A small helical surface that mixes charged, polar and nonpolar side chains poses a problem of fit: a binder must cover the greasy patches while replacing the water it strips from polar groups. The target here, a cysteine rich repeat-containing protein from Pseudomonas pohangensis, presented such a surface to a 72-residue minibinder. All structures and binding outcomes below were computed, not measured.

Target sequence: MKKFFCALLITALLPSVSQAGNPALCYSIKNQDQKNQCLAVTQNQKALCYSIKDSDMKNACLAQVGGEQSRCYSIKDREQKERCLAEY

Starting binder: NPVIDRLARKAKKYIKAGDRAGLTRLANEIVAVMERVERLQAEDPGSAELKAQMAELSDILDQVNQANQALQ

Backbone model:
Amino acid sequence: MKKFFCALLITALLPSVSQAGNPALCYSIKNQDQKNQCLAVTQNQKALCYSIKDSDMKNACLAQVGGEQSRCYSIKDREQKERCLAEY
Amino acid sequence: NPVIDRLARKAKKYIKAGDRAGLTRLANEIVAVMERVERLQAEDPGSAELKAQMAELSDILDQVNQANQALQ
């Protein structure tokens, strides 16, 4: 698998490299919590969930990416909790 | 806390080197420690020491994730 090179950039063009999951779409998101959630899901990287600041969004991210249904029960907003649990 | 100090030193090293693979592995290591601290917090919810440890770990993790995103 080829390295991802956007480190240096460079510059002008950024042909986003997308692989297992497509993180390129996440970088157009302006809200940092939503971007971190998108990156966590597309890169299957639970550590990005822990950088989410909104606690309900963090718990939903951890449930989805970490496969941890118990995190859904820590969500305070009822509609978000029900949506989280429906994935199980 | 020697564990957290080591994680901080690793973060500085990998950030300085631009080592994205190292940053990804370190992020996972930090999460493992944070999850152990979370379990301890469930047993002792008022511990100021555990709260401070979680804050330090969170700060290191944010720096690691931020640096990794900047290197993409």

The binder's second helix lay against target Ala47 and Tyr50 and formed salt bridges with Lys46 and Arg71. Its third helix met target Ser51 and Lys53 and ran on toward Asn36 and Leu39. Each round made one change to the reference, the best binder so far.

Round 1 changed arginine 20 to proline, and predicted affinity improved greatly. Neither residue, in the second helix, made steady contact with the target, although binder Gln69 gained packing against target Tyr27. Proline may have stiffened the backbone, but the contacts did not establish a cause. This variant became the reference.

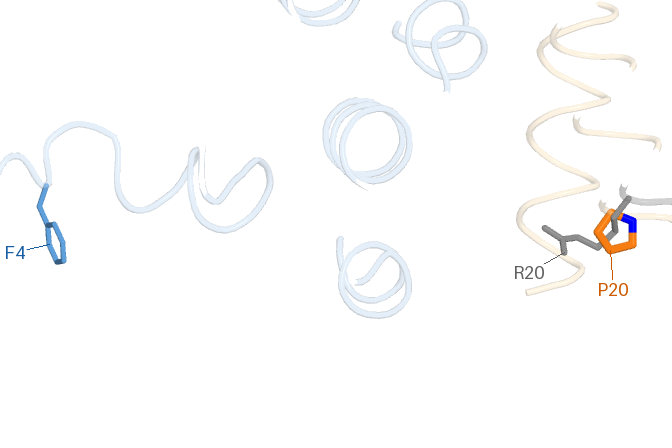
Arginine 20 to proline with target Phe4, showing the old side chain in gray, the new one in orange and the target in blue. Only one of the repeated predictions is pictured each time, with dashes for its possible hydrogen bonds; some don't hold up in repeat predictions, and the text doesn't count them.

In round 2, alanine 17 to lysine kept predicted affinity near that of the reference. This first-helix position had no lasting contact with the target before or after, so the added charge apparently found no partner. Alanine was kept.

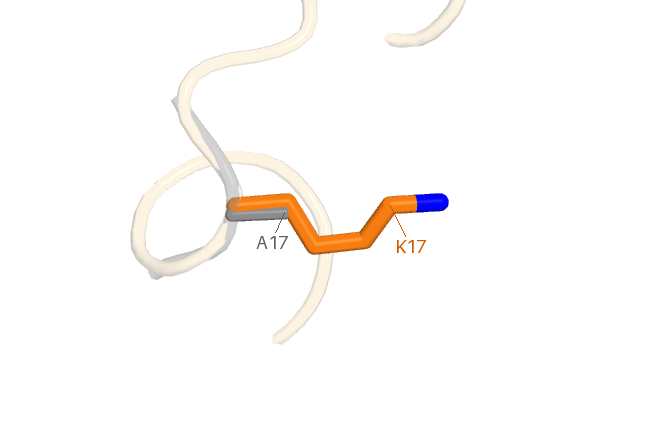
Alanine 17 to lysine, with no target residue near enough to draw.

In round 3, the effect of glutamate 38 to asparagine on predicted binding was strongly detrimental. From the second helix, Glu38 had formed a salt bridge with target Arg71 and a hydrogen bond with Tyr50. The shorter, neutral amide held neither, suggesting a need for charge, reach or both.

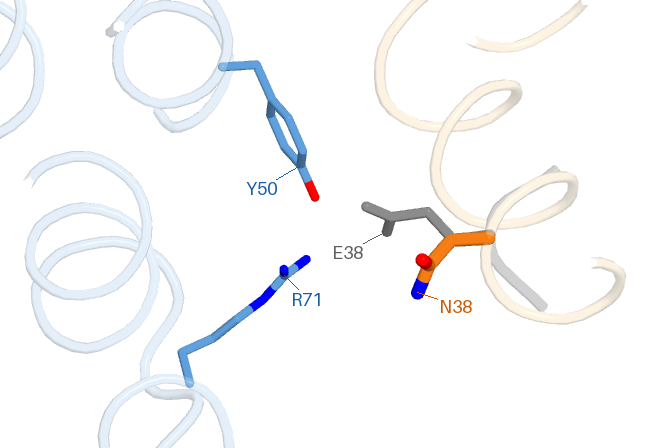
Glutamate 38 to asparagine, with target Tyr50 and Arg71.

Round 4 changed glutamate 38 to aspartate, and the outcome was a large predicted decline. Aspartate kept the charge but, one methylene shorter, lost hold of target Tyr50 and Arg71. Charge evidently helped only if the side chain could deliver it.

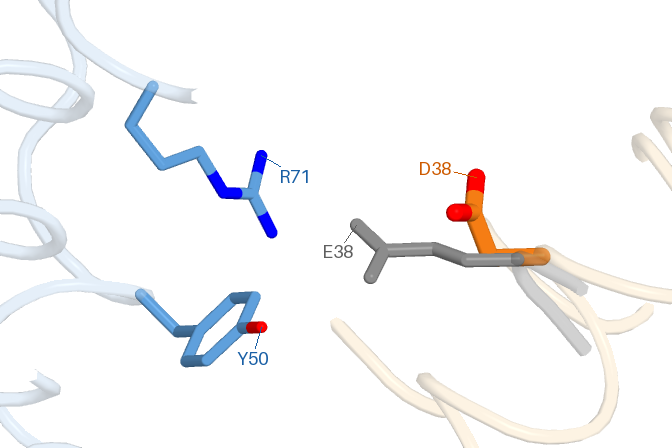
Glutamate 38 to aspartate, with target Tyr50 and Arg71.

Benchmarked against the reference in round 5, asparagine 28 to tyrosine ranked far lower for predicted binding. This second-helix residue traded its hydrogen bond to target Gln45 for one to the Lys46 backbone, plus packing on Ala47. The new contacts apparently could not repay the lost bond or the cost of housing a ring.

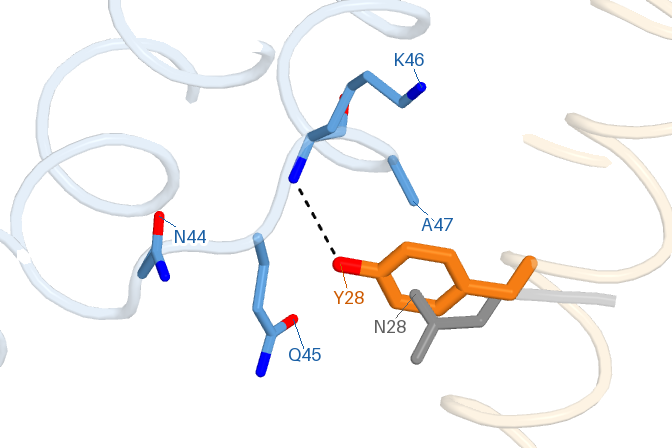
Asparagine 28 to tyrosine, with target Asn44, Gln45, Lys46 and Ala47.

Round 6, glutamine 69 to serine, brought a steep fall in predicted affinity. Late in the third helix, Gln69 had rested against target Tyr27 and Leu39 while hydrogen bonding to Gln32 and Asn36. Serine only grazed Tyr27 and Leu39, and was presumably too short to do either job.

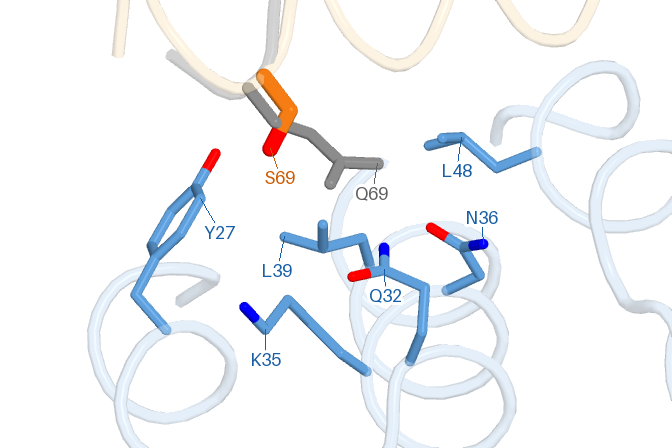
Glutamine 69 to serine, with target residues including Tyr27, Gln32, Asn36 and Leu39.

Relative to the reference, valine 31 to alanine in round 7 sharply lowered predicted affinity. Alanine still met target Ala47 and Tyr50 from the second helix, but probably filled the space less well. Nearby, binder Glu35 lost its hydrogen bond to Tyr50, while Glu38 gained packing on that ring.

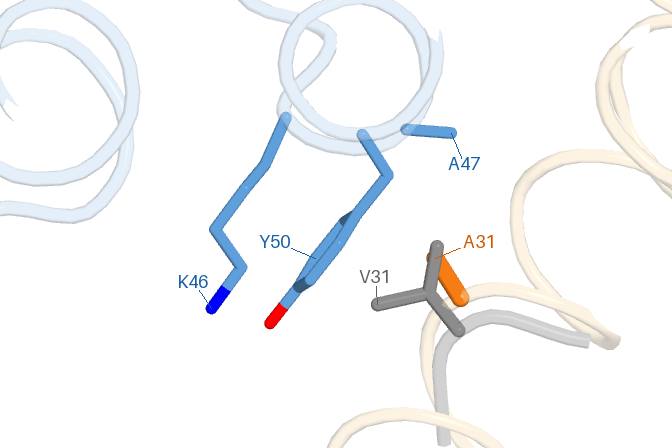
Valine 31 to alanine, with target Lys46, Ala47 and Tyr50.

In round 8, the predicted effect of glutamate 38 to serine was detrimental. Serine, too, failed to engage target Tyr50 or Arg71. The decline was milder than with asparagine or aspartate, a difference the contacts did not explain.

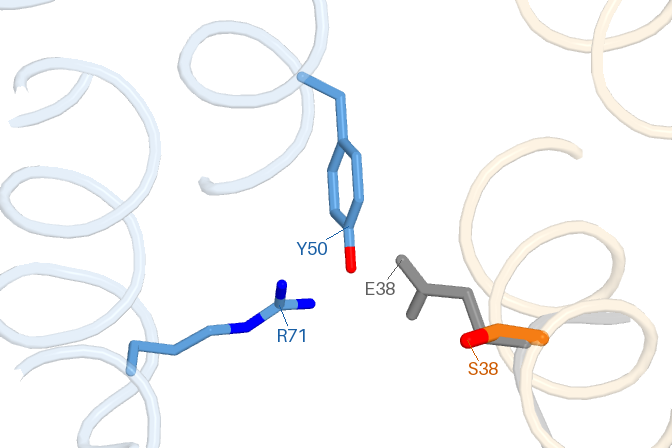
Glutamate 38 to serine, with target Tyr50 and Arg71.

Round 9 changed glutamate 35 to serine, and predicted binding declined greatly. In the second helix, Glu35 had paired with target Lys46 and hydrogen bonded to Tyr50, despite lying near the like charge of Glu68. The variant could not be placed reliably on the target, suggesting that those attractions had outweighed the repulsion.

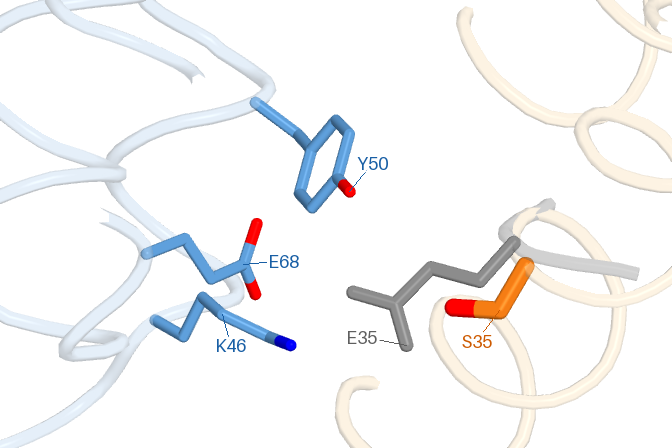
Glutamate 35 to serine, with target Lys46, Tyr50 and Glu68.

Set against the reference in round 10, methionine 34 to tryptophan ranked far lower for predicted binding. Both residues leaned on target Tyr50 from the second helix, so the contacts alone gave no explanation. Flexible methionine may have fitted where a rigid indole could not sit comfortably.

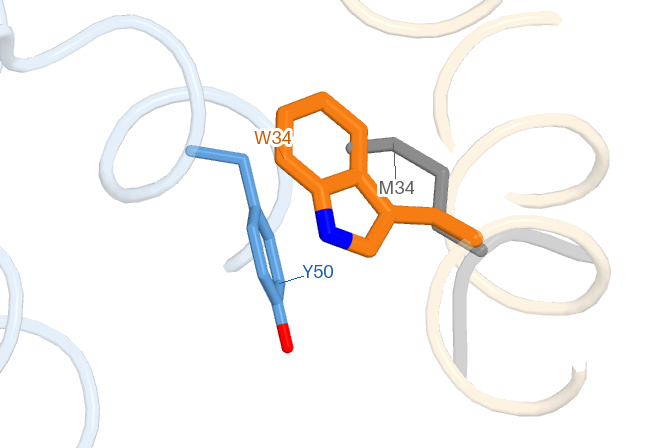
Methionine 34 to tryptophan, with target Tyr50.

Round 11, leucine 61 to valine, brought an improvement in predicted affinity. Leucine had packed on target Tyr50 from the third helix, and valine met Ala47 as well. Binder Val31 gained packing on target Lys46 and Glu38 on Tyr50, although Glu35 lost its hydrogen bond to Tyr50. The smaller side chain may have let the surfaces settle closer. This variant, still carrying Pro20, became the reference.

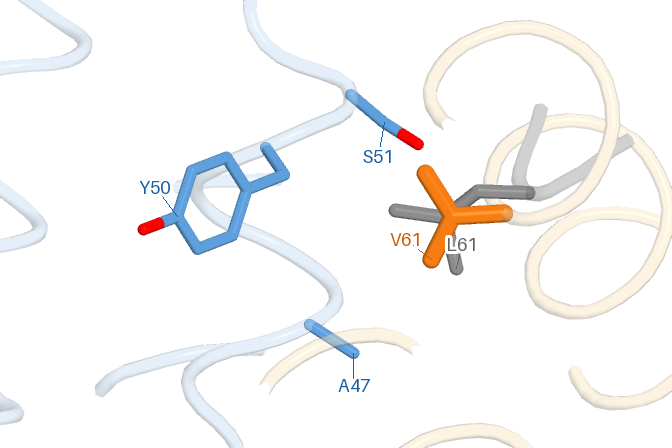
Leucine 61 to valine, with target Ala47, Tyr50 and Ser51.

From that baseline, asparagine 65 to tyrosine in round 12 greatly lowered predicted affinity. In the third helix, Asn65 had hydrogen bonded to the target's Ala47 backbone and to Ser51 while lying against Leu48. With tyrosine no dependable binding arrangement emerged, plausibly because the ring overfilled a snug polar site.

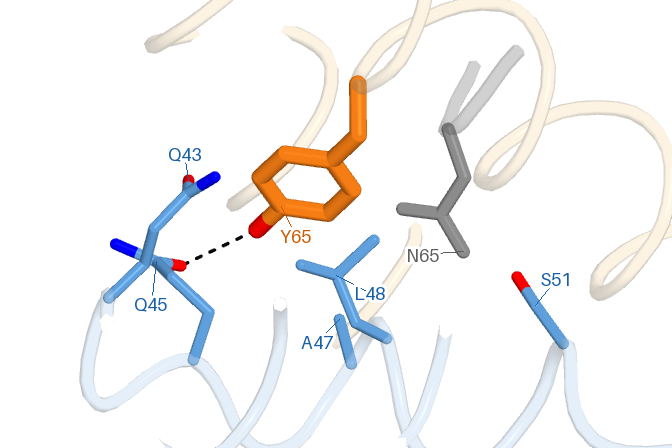
Asparagine 65 to tyrosine, with target residues including Ala47, Leu48 and Ser51.

In round 13, the effect of alanine 27 to isoleucine on modelled binding was strongly detrimental. Binder Ala27, in the second helix, had only brushed target Gln45 and Ala47, yet enlarging it left the complex uncertain. Its light contact probably reflected a narrow gap with no room to spare.

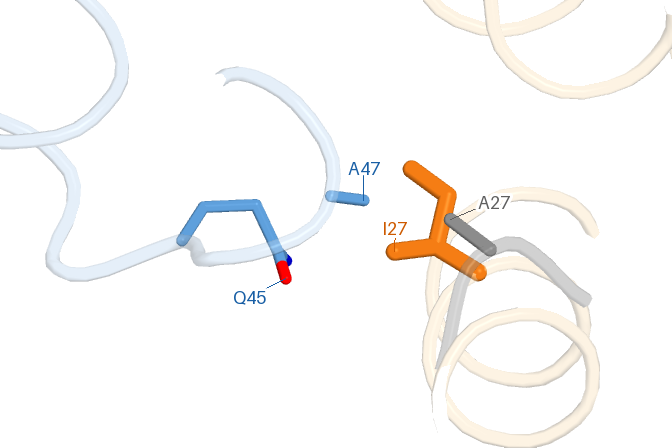
Alanine 27 to isoleucine, with target Gln45 and Ala47.

Round 14 changed glutamate 38 to alanine, with a large predicted decline. The interactions with target Tyr50 and Arg71 vanished. Binder Asn28 also lost its bond to target Gln45, Val31 its packing on Lys46, and Val61 its packing on Ala47, suggesting that glutamate helped seat the wider interface.

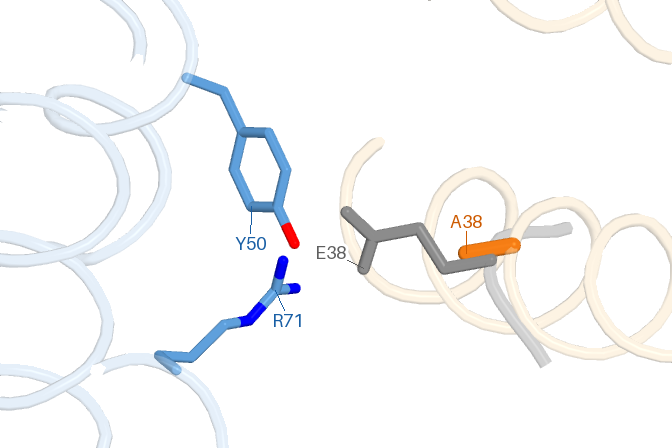
Glutamate 38 to alanine, with target Tyr50 and Arg71.

Compared with the reference in round 15, asparagine 65 to histidine ranked far lower for predicted binding. As with tyrosine, no trustworthy complex emerged. Histidine can form hydrogen bonds, so the site by target Ala47 and Ser51 seemed to require the amide's size and geometry as well as its polarity.

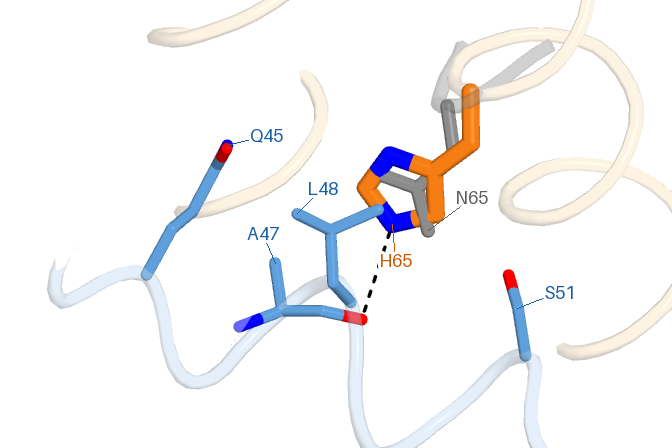
Asparagine 65 to histidine, with target Gln45, Ala47, Leu48 and Ser51.

Round 16, aspartate 59 to glutamine, left predicted affinity essentially unchanged. Neither side chain at this third-helix position engaged the target steadily, which probably made the charge dispensable. Aspartate was kept.

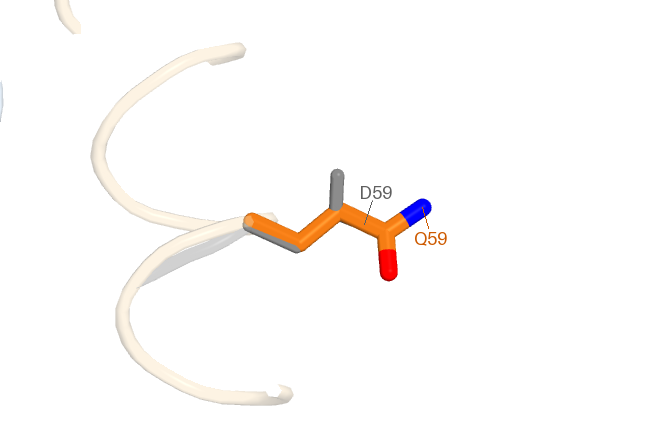
Aspartate 59 to glutamine, with no target residue near enough to draw.

The best design combined arginine 20 to proline with leucine 61 to valine. It had a confidently modelled interface and was predicted to bind far better than the starting binder.

Final binder: NPVIDRLARKAKKYIKAGDPAGLTRLANEIVAVMERVERLQAEDPGSAELKAQMAELSDIVDQVNQANQALQ

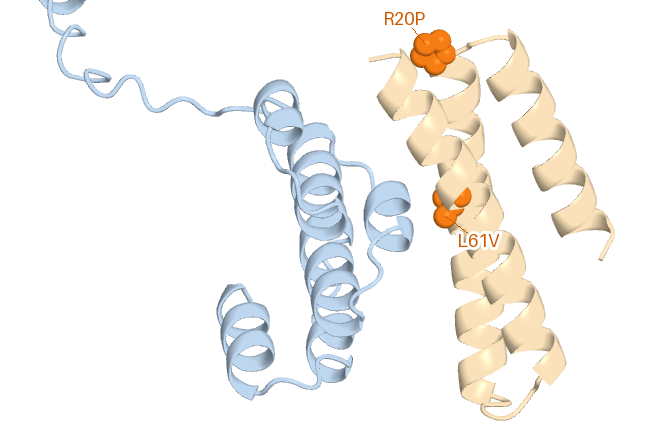
The final complex, with the target in pale blue, the binder in pale orange and the changed side chains as orange spheres.

The predictions favored closely fitted nonpolar side chains around target Ala47 and Tyr50, supplied by binder Val31, Met34 and Val61. Around this core, they favored glutamates at binder positions 35 and 38 to reach target Lys46 and Arg71. Amides suited the polar sites: binder Asn28 for target Gln45, Asn65 for Ser51 and the Ala47 backbone, and the longer Gln69 for Asn36, Tyr27 and Leu39. Binder Asp62 paired with target Ser51 and Lys53, and Gln72 lay against Tyr27, but neither was varied. Away from the contacts, proline was favored at binder position 20, while the changes at 17 and 59 mattered little. The predictions argued against adding bulk at binder positions 27, 28, 34 and 65, and against shortening the side chains at 31, 35, 38 and 69.